Antibody Fv variants against a resolvase

The target was a resolvase from Gammaproteobacteria.

Target sequence: MLSAGLASARARGRNGGRPYKMTPVKLRLAMASMGQSETKVSTLCQELGITRQTLYRHISPVGQLRADGIKLLNRG

Starting Fv, with heavy (H:) and light (L:) chains each numbered sequentially: VH: QVQLVQSGAEVKKPGASVKVSCKASGYNIGLVLSHWVRQAPGQGLEWMGRIGAGKKKNKYAPRLQDRVTMTRDTSTSTVYMELSSLRSEDTAVYYCARLDNSPNAYWGQGTTVTVSS VL: DVVMTQSPLSLPVTLGQPASISCKSSQSLLYFDGYNYLNWFQQRPGQSPRRLIYEASNRSSGVPDRFSGSGSGTDFTLKISRVEAEDVGVYYCMQDLVYPLTFGQGTRLEIK

Modelled complex:
Amino acid sequence: MLSAGLASARARGRNGGRPYKMTPVKLRLAMASMGQSETKVSTLCQELGITRQTLYRHISPVGQLRADGIKLLNRG
Amino acid sequence: QVQLVQSGAEVKKPGASVKVSCKASGYNIGLVLSHWVRQAPGQGLEWMGRIGAGKKKNKYAPRLQDRVTMTRDTSTSTVYMELSSLRSEDTAVYYCARLDNSPNAYWGQGTTVTVSS
Amino acid sequence: DVVMTQSPLSLPVTLGQPASISCKSSQSLLYFDGYNYLNWFQQRPGQSPRRLIYEASNRSSGVPDRFSGSGSGTDFTLKISRVEAEDVGVYYCMQDLVYPLTFGQGTRLEIK
Repeated sequence: MLSAGLASARARGRNGGRPYKMTPVKLRLAMASMGQSETKVSTLCQELGITRQTLYRHISPVGQLRADGIKLLNRG
Repeated sequence: QVQLVQSGAEVKKPGASVKVSCKASGYNIGLVLSHWVRQAPGQGLEWMGRIGAGKKKNKYAPRLQDRVTMTRDTSTSTVYMELSSLRSEDTAVYYCARLDNSPNAYWGQGTTVTVSS
Repeated sequence: DVVMTQSPLSLPVTLGQPASISCKSSQSLLYFDGYNYLNWFQQRPGQSPRRLIYEASNRSSGVPDRFSGSGSGTDFTLKISRVEAEDVGVYYCMQDLVYPLTFGQGTRLEIK
């Protein structure tokens, strides 16, 4: 039984080779966790279905967005 | 165009409070962090805190955390910094800023707060 | 807190000559993501600060290419390849790896 966010990420991952793509929903969930001392990045990435490199490309350790993160949320 | 416009200068007595506003245009203040930085006369820059994006909690500088409150009104696209129990040492120019890890950064024009008896 | 130490604190420079400002942090600013969380700001007399460099070496939008940042870990440098009159002001480094965010004490650049 997967959460709606995880199930949606899994369902979208089969079209042509981008199963671990960052989405606005995944980024908002990551933003709630980043910048806290006990955040386990590996567990977060596993639950969201993204790589660490993908996470780091969007958000800093203190929770500030990078350009890719800003673009993604502005599409929203 | 992104723009941060702050409220006007304030003169306060010791023990009072001050609330400085910063109106943001050109972006959604709920999606990014808003920082407050102050500068006492002739001194360097001091980070005071930042307002979280979305439901993320605010973070304040430890030196100020028992006297500072930062809030956001998304409907007016405005962020606020309130500092209570003012002392003469709080005399400074107060800035709001957006400092994402991306090519653009933005600062308000600054608000002078003078605390004198 | 991460202590940021700048040198020199006062930097008189002849127009057209290079300038270099050092910033050292009390702990490494290089995170596991491969980025150095070090920023440089310029404050011209009577103006708000302006960011020149983020992530140690990336110029912010609109910043002339005579400004460059370098370094990694605990040692960082801001260079101006040819100082112009408009470069007069105070320069600050700042770390944004951990809270509280902290600034260096500033370097005052003056034309001599």

All structures and effects on binding were predicted by computation, not measured.

Trial 1. H:S102P ranked lower than the starting design, which remained the incumbent. In CDR-H3, H:Ser102 had rested against target Ala67, whereas proline only grazed Ala67 and Ile70. H:Asp100 shifted from target Ile70 to Gln64, and both H:Asn101 and the backbone of H:Leu99 lost their hydrogen bonds to Gln64. The rigid proline backbone probably disturbed the fit of the surrounding loop.

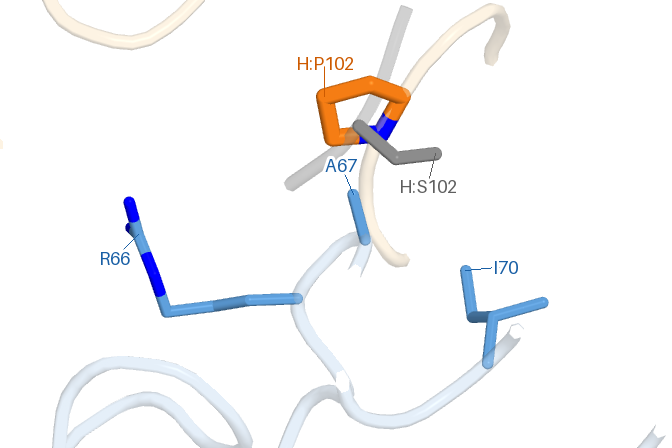
H:S102P beside target Arg66, Ala67 and Ile70, with the old side chain in gray, the new one in orange and target residues in blue. The close-ups each come from a single predicted structure, whose polar contacts are dashed; some don't hold up in repeat predictions, and the text doesn't count them.

Trial 2. With L:Y37R and L:Y99I together, predicted binding was far weaker. In the incumbent, L:Tyr37 of CDR-L1 lay against target Ser60, Pro61 and Arg66 and hydrogen-bonded to Arg66, while L:Tyr99 of CDR-L3 covered target Val62 and bonded to its backbone. The variant could not be placed reliably on the target. This target loop may suit rings that offer both a flat surface and a hydroxyl, though the two edits were not separated.

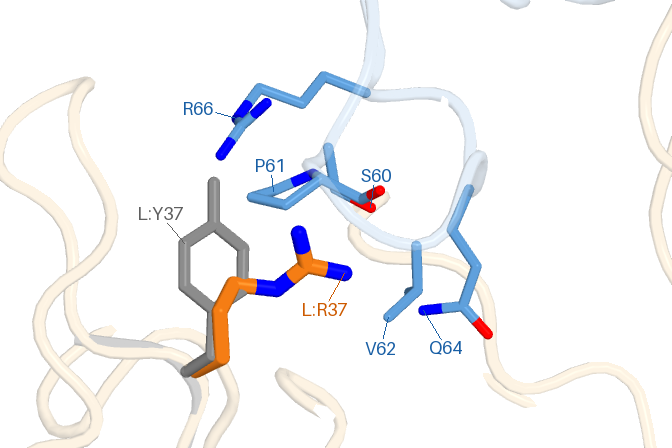
L:Y37R, laid onto the incumbent's pose, with target Ser60, Pro61, Val62, Gln64 and Arg66.

Trial 3. L:V98Q was predicted to be neutral and was not kept. Valine and glutamine at this CDR-L3 position both made only marginal contact with target Val62, which probably explains why the change in polarity mattered little.

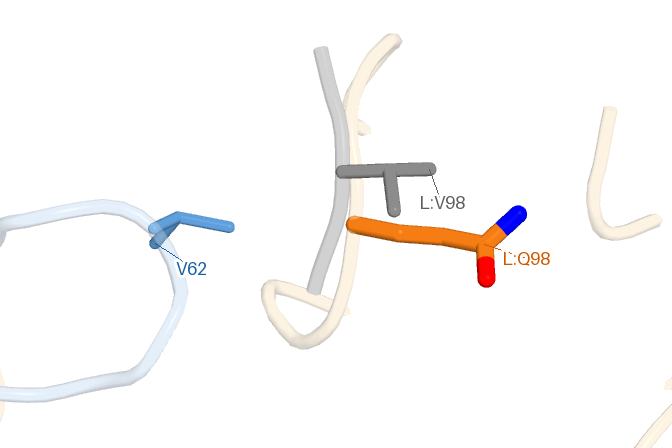
L:V98Q near target Val62.

Trial 4. Computed binding went down with H:L33Q and L:L97S. H:Leu33 of CDR-H1 had sat against target Gly63 and Gln64, and glutamine kept only the Gly63 contact. L:Leu97 of CDR-L3 had leaned on target Pro61, while serine merely brushed Pro61 and Val62. Elsewhere, H:Lys56 reached target Ala32, and L:Phe32 met target Arg52 and Tyr56. Lost nonpolar contact at one or both leucines seems to have outweighed those gains.

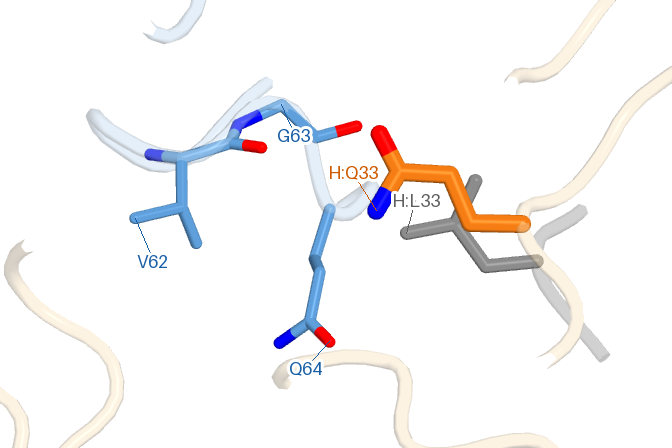
H:L33Q with target Val62, Gly63 and Gln64.

Trial 5. The pair H:H35L and L:Y99V ranked far lower than the incumbent. The edits removed the CDR-H1 histidine that hydrogen-bonded to target Gln64 and the tyrosine that engaged target Val62. Neither new side chain can form a hydrogen bond, but without a dependable model of the complex the cause remained uncertain. As in trial 2, a large drop accompanied the loss of L:Tyr99, again alongside another edit.

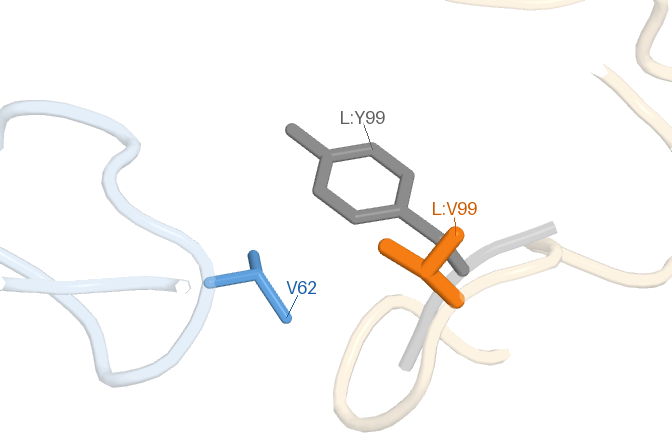
L:Y99V next to target Val62.

Trial 6. H:L33K was predicted to be strongly deleterious. Leucine had supplied a nonpolar surface against target Gly63 and Gln64, and the lysine variant gave no trustworthy binding arrangement. A likely reason is the cost of burying a charged group at a site with no acidic target partner.

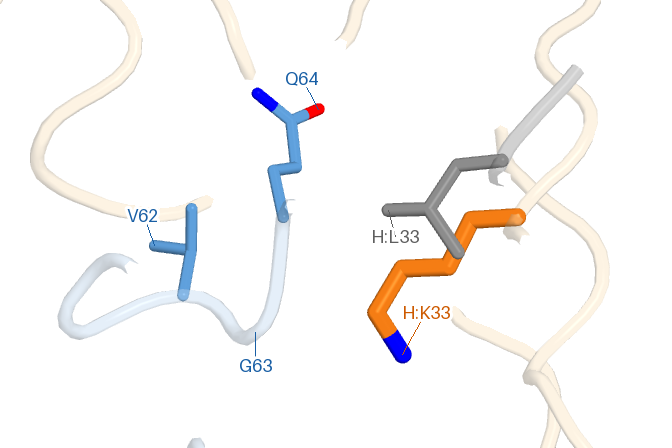
H:L33K alongside target Val62, Gly63 and Gln64.

Trial 7. Combining L:Y35R with L:V98Q left computed binding about unchanged, and neither edit was retained. Like the CDR-L1 tyrosine before it, L:Arg35 lay along target Arg66. It added a hydrogen bond to the backbone of target Tyr56 but brought a positive charge close to that of Arg66. L:Gln98 again only skimmed target Val62. Meanwhile, H:Asp100 lost contact with target Ile70, and H:Asn101 lost its hydrogen bonds to target Gln64 and Leu65. The contacts did not fully explain why these losses cost so little.

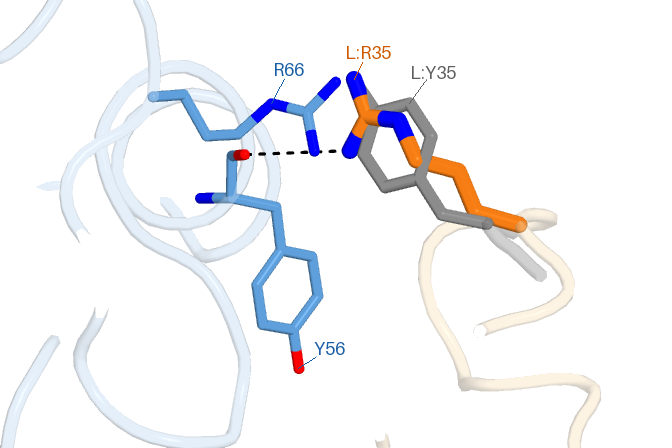
L:Y35R with target Tyr56 and Arg66.

Trial 8. H:L31D with H:R50Y ranked higher, and this variant became the incumbent. H:Leu31 of CDR-H1 had made only glancing contact with target Met31, Leu65 and Leu73. Aspartate formed a salt bridge with Arg28, on a target helix, and settled against Leu73. In CDR-H2, H:Arg50 had scarcely reached target Val62, and tyrosine found no lasting contact, while H:Lys56 gained contact with target Ala32. The new charge pair was the most plausible source of the gain, although H:L31D was not tested alone.

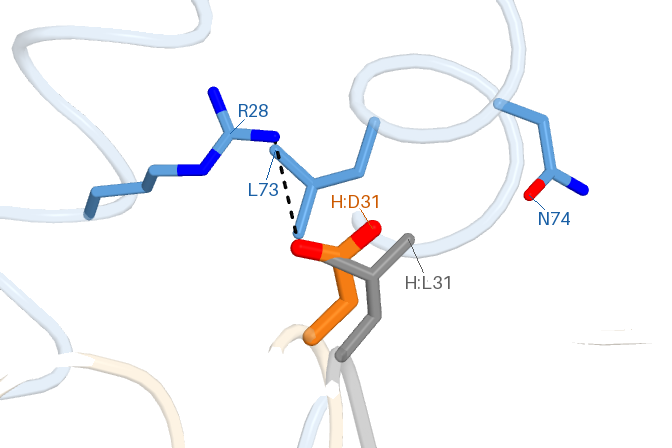
H:L31D with target Arg28, Leu73 and Asn74.

Trial 9. H:P103K was computed to be unfavorable. H:Pro103 of CDR-H3 had touched target Ala67 only lightly, and lysine made no persistent contact, so direct interactions explained little. Proline may have helped to hold the loop in shape.

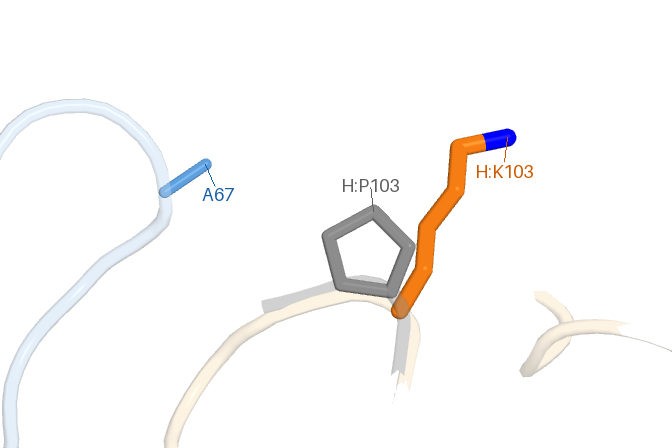
H:P103K near target Ala67.

Trial 10. Computed binding fell sharply with H:N101S and H:S102V. H:Asn101 had hydrogen-bonded to target Gln64 and paired backbone to backbone with Leu65, while H:Ser102 met target Ala67. No reliable complex emerged for the variant. A shorter side chain at H:101, a branched one at H:102, or both may have spoiled the fit of CDR-H3 along this stretch.

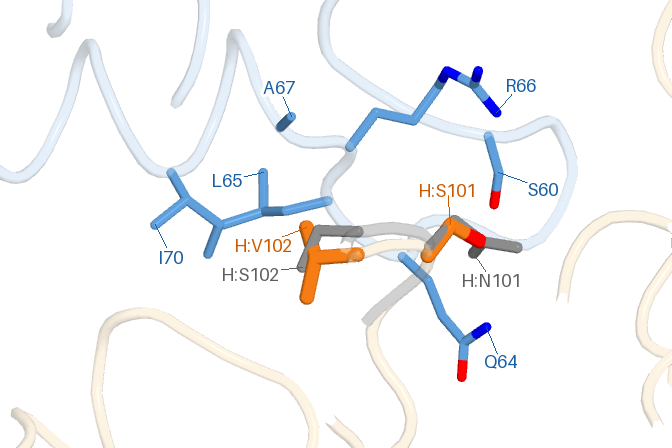
H:N101S and H:S102V with target Ser60, Gln64, Leu65, Arg66, Ala67 and Ile70.

Trial 11. H:Y50R, a return to the starting residue, and H:K56G were together predicted to be beneficial, and both were carried forward. H:Lys56 of CDR-H2 had hydrogen-bonded to the backbone of target Met31 and Met34 and rested on Ala32, whereas glycine kept only a faint contact with Ala32. Unlike the disengaged tyrosine, H:Arg50 just reached target Met34 and Val62. Contacts also formed between H:Leu33 and target Gly63, H:Ala53 and target Met31, and H:Asn101 and target Arg66. A small, flexible glycine may have let the heavy chain sit closer, but the restored arginine could also have contributed.

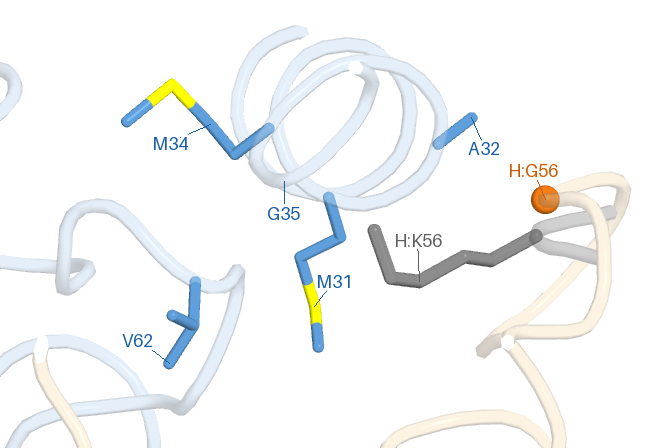
H:K56G with target Met31, Ala32, Met34, Gly35 and Val62.

Trial 12. L:V98L ranked about level with the incumbent, so valine stayed. The larger leucine still only brushed target Val62. Together with the glutamine result, this suggested that L:98 lay too far toward the rim to matter much.

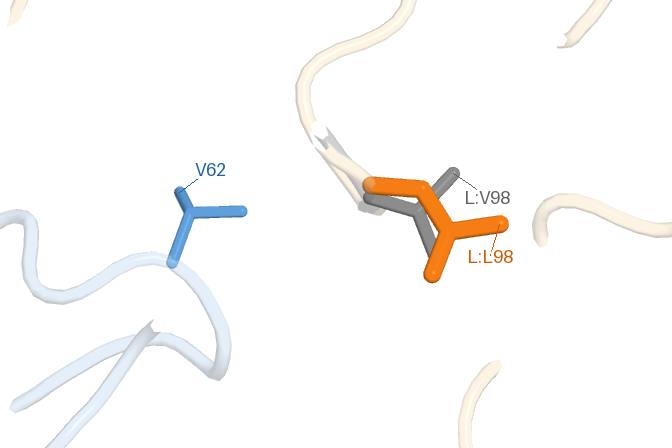
L:V98L near target Val62.

Trial 13. Predicted binding was essentially the same with H:H35A, and the edit was not adopted. Alanine gave up the histidine's hydrogen bond to target Gln64 and made no stable contact in its place, so that bond appeared dispensable here. The drop in trial 5 therefore more likely arose from L:Y99V or from a poor fit of leucine at H:35.

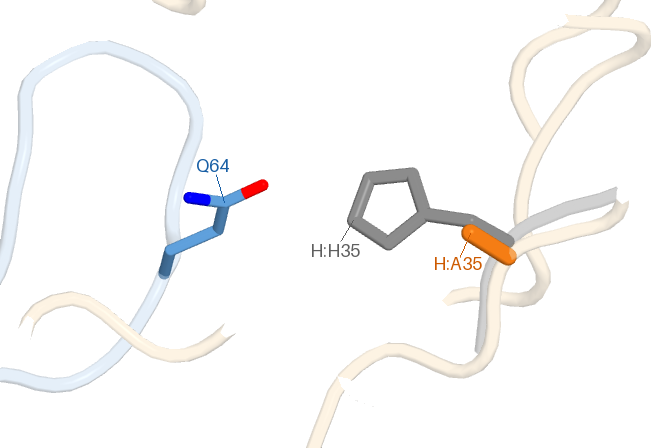
H:H35A beside target Gln64.

Trial 14. Computed binding went up with L:F32E, which entered the incumbent. L:Phe32 of CDR-L1 had held no consistent contact with the target. Glutamate formed a salt bridge with target Arg52 and both lay against and hydrogen-bonded to target Tyr56. These residues are about one helical turn apart, so a carboxylate on a flexible side chain seems well suited to engaging them together.

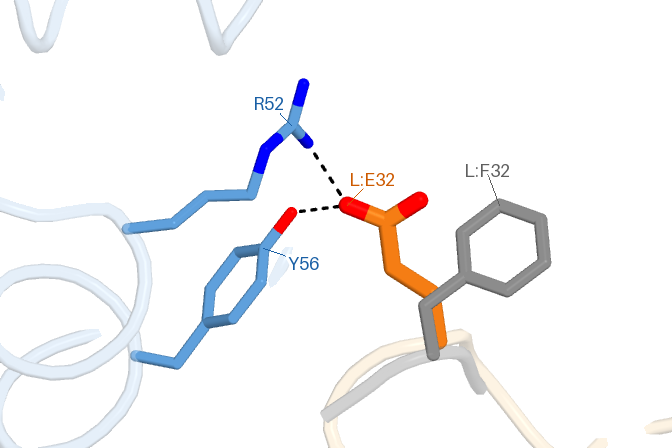
L:F32E with target Arg52 and Tyr56.

Trial 15. H:L33A weakened predicted binding. Where leucine had covered target Gly63 and Gln64, alanine hardly reached Gln64, and a new contact between H:Lys57 and target Gln36 did not make up the difference. Read with the glutamine and lysine variants, this suggested that H:33 needed both bulk and nonpolar character.

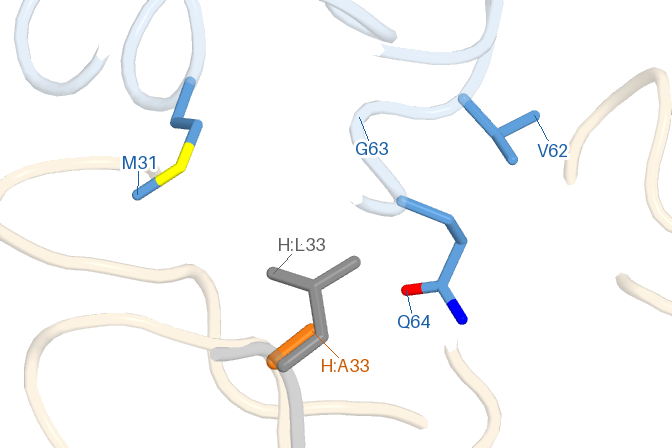
H:L33A with target Met31, Val62, Gly63 and Gln64.

Trial 16. H:A53Y with L:Y31L ranked lower, and the incumbent stood. H:Ala53 of CDR-H2 had contacted only target Met31, while tyrosine also reached Gly63 and Leu65 and hydrogen-bonded to their backbones. In CDR-L1, L:Leu31 preserved the contacts of L:Tyr31 with target Tyr56 and Pro61 but lacked its hydrogen bond to Tyr56. L:Glu32 also lost its bond to Tyr56, and H:Asp31 drew away from target Leu73. Either the thinner polar network around Tyr56 or crowding by the larger H:53 side chain could have been responsible.

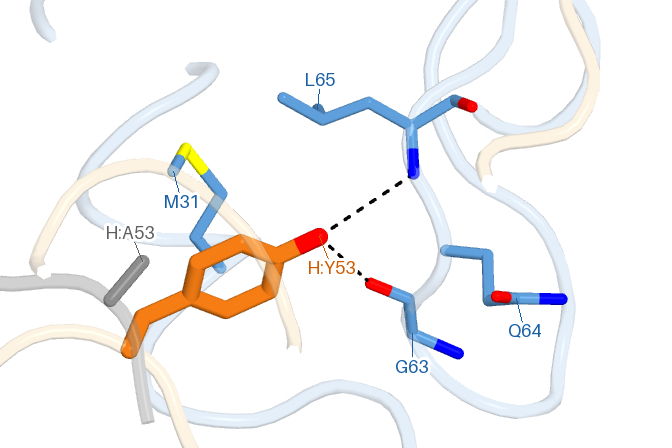
H:A53Y with target Met31, Gly63, Gln64 and Leu65.

The best design overall was the incumbent from trial 14, which differed from the start by H:L31D, H:K56G and L:F32E. It ranked far higher than the starting design, and its interface was predicted with confidence.

Final Fv: VH: QVQLVQSGAEVKKPGASVKVSCKASGYNIGDVLSHWVRQAPGQGLEWMGRIGAGKGKNKYAPRLQDRVTMTRDTSTSTVYMELSSLRSEDTAVYYCARLDNSPNAYWGQGTTVTVSS VL: DVVMTQSPLSLPVTLGQPASISCKSSQSLLYEDGYNYLNWFQQRPGQSPRRLIYEASNRSSGVPDRFSGSGSGTDFTLKISRVEAEDVGVYYCMQDLVYPLTFGQGTRLEIK

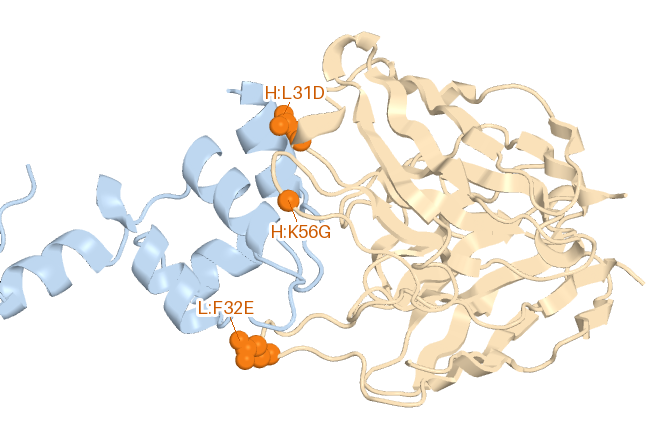
The whole final complex, with the target in pale blue, the binder in pale orange and the side chains that differ from the start as orange spheres.

The predictions favored a binder that enclosed the target loop from Ser60 to Arg66 and offered acidic side chains to the arginines on nearby helices. The clearest single-edit evidence supported a bulky, nonpolar leucine at H:33, against target Gly63 and Gln64, and a glutamate at L:32, facing target Arg52 and Tyr56. Aspartate at H:31, opposite target Arg28, and glycine at H:56 were each favored as part of a pair of edits.

Around the target loop, the preferred design kept aromatic or nonpolar residues in L:Tyr31, L:Tyr37, L:Leu97 and L:Tyr99, with H:Asn101 paired to the backbone of target Leu65, though each of these was changed only alongside another edit. L:Glu55 held a salt bridge to target Arg66 and was never varied. L:98 accepted glutamine or leucine, H:35 accepted alanine and L:35 accepted arginine, all without predicted gain.

The predictions argued against lysine or alanine at H:33, proline at H:102, lysine in place of H:Pro103, and combinations that removed L:Tyr99. Hydrogen bonds alone were a poor guide, since some could be lost with no predicted cost.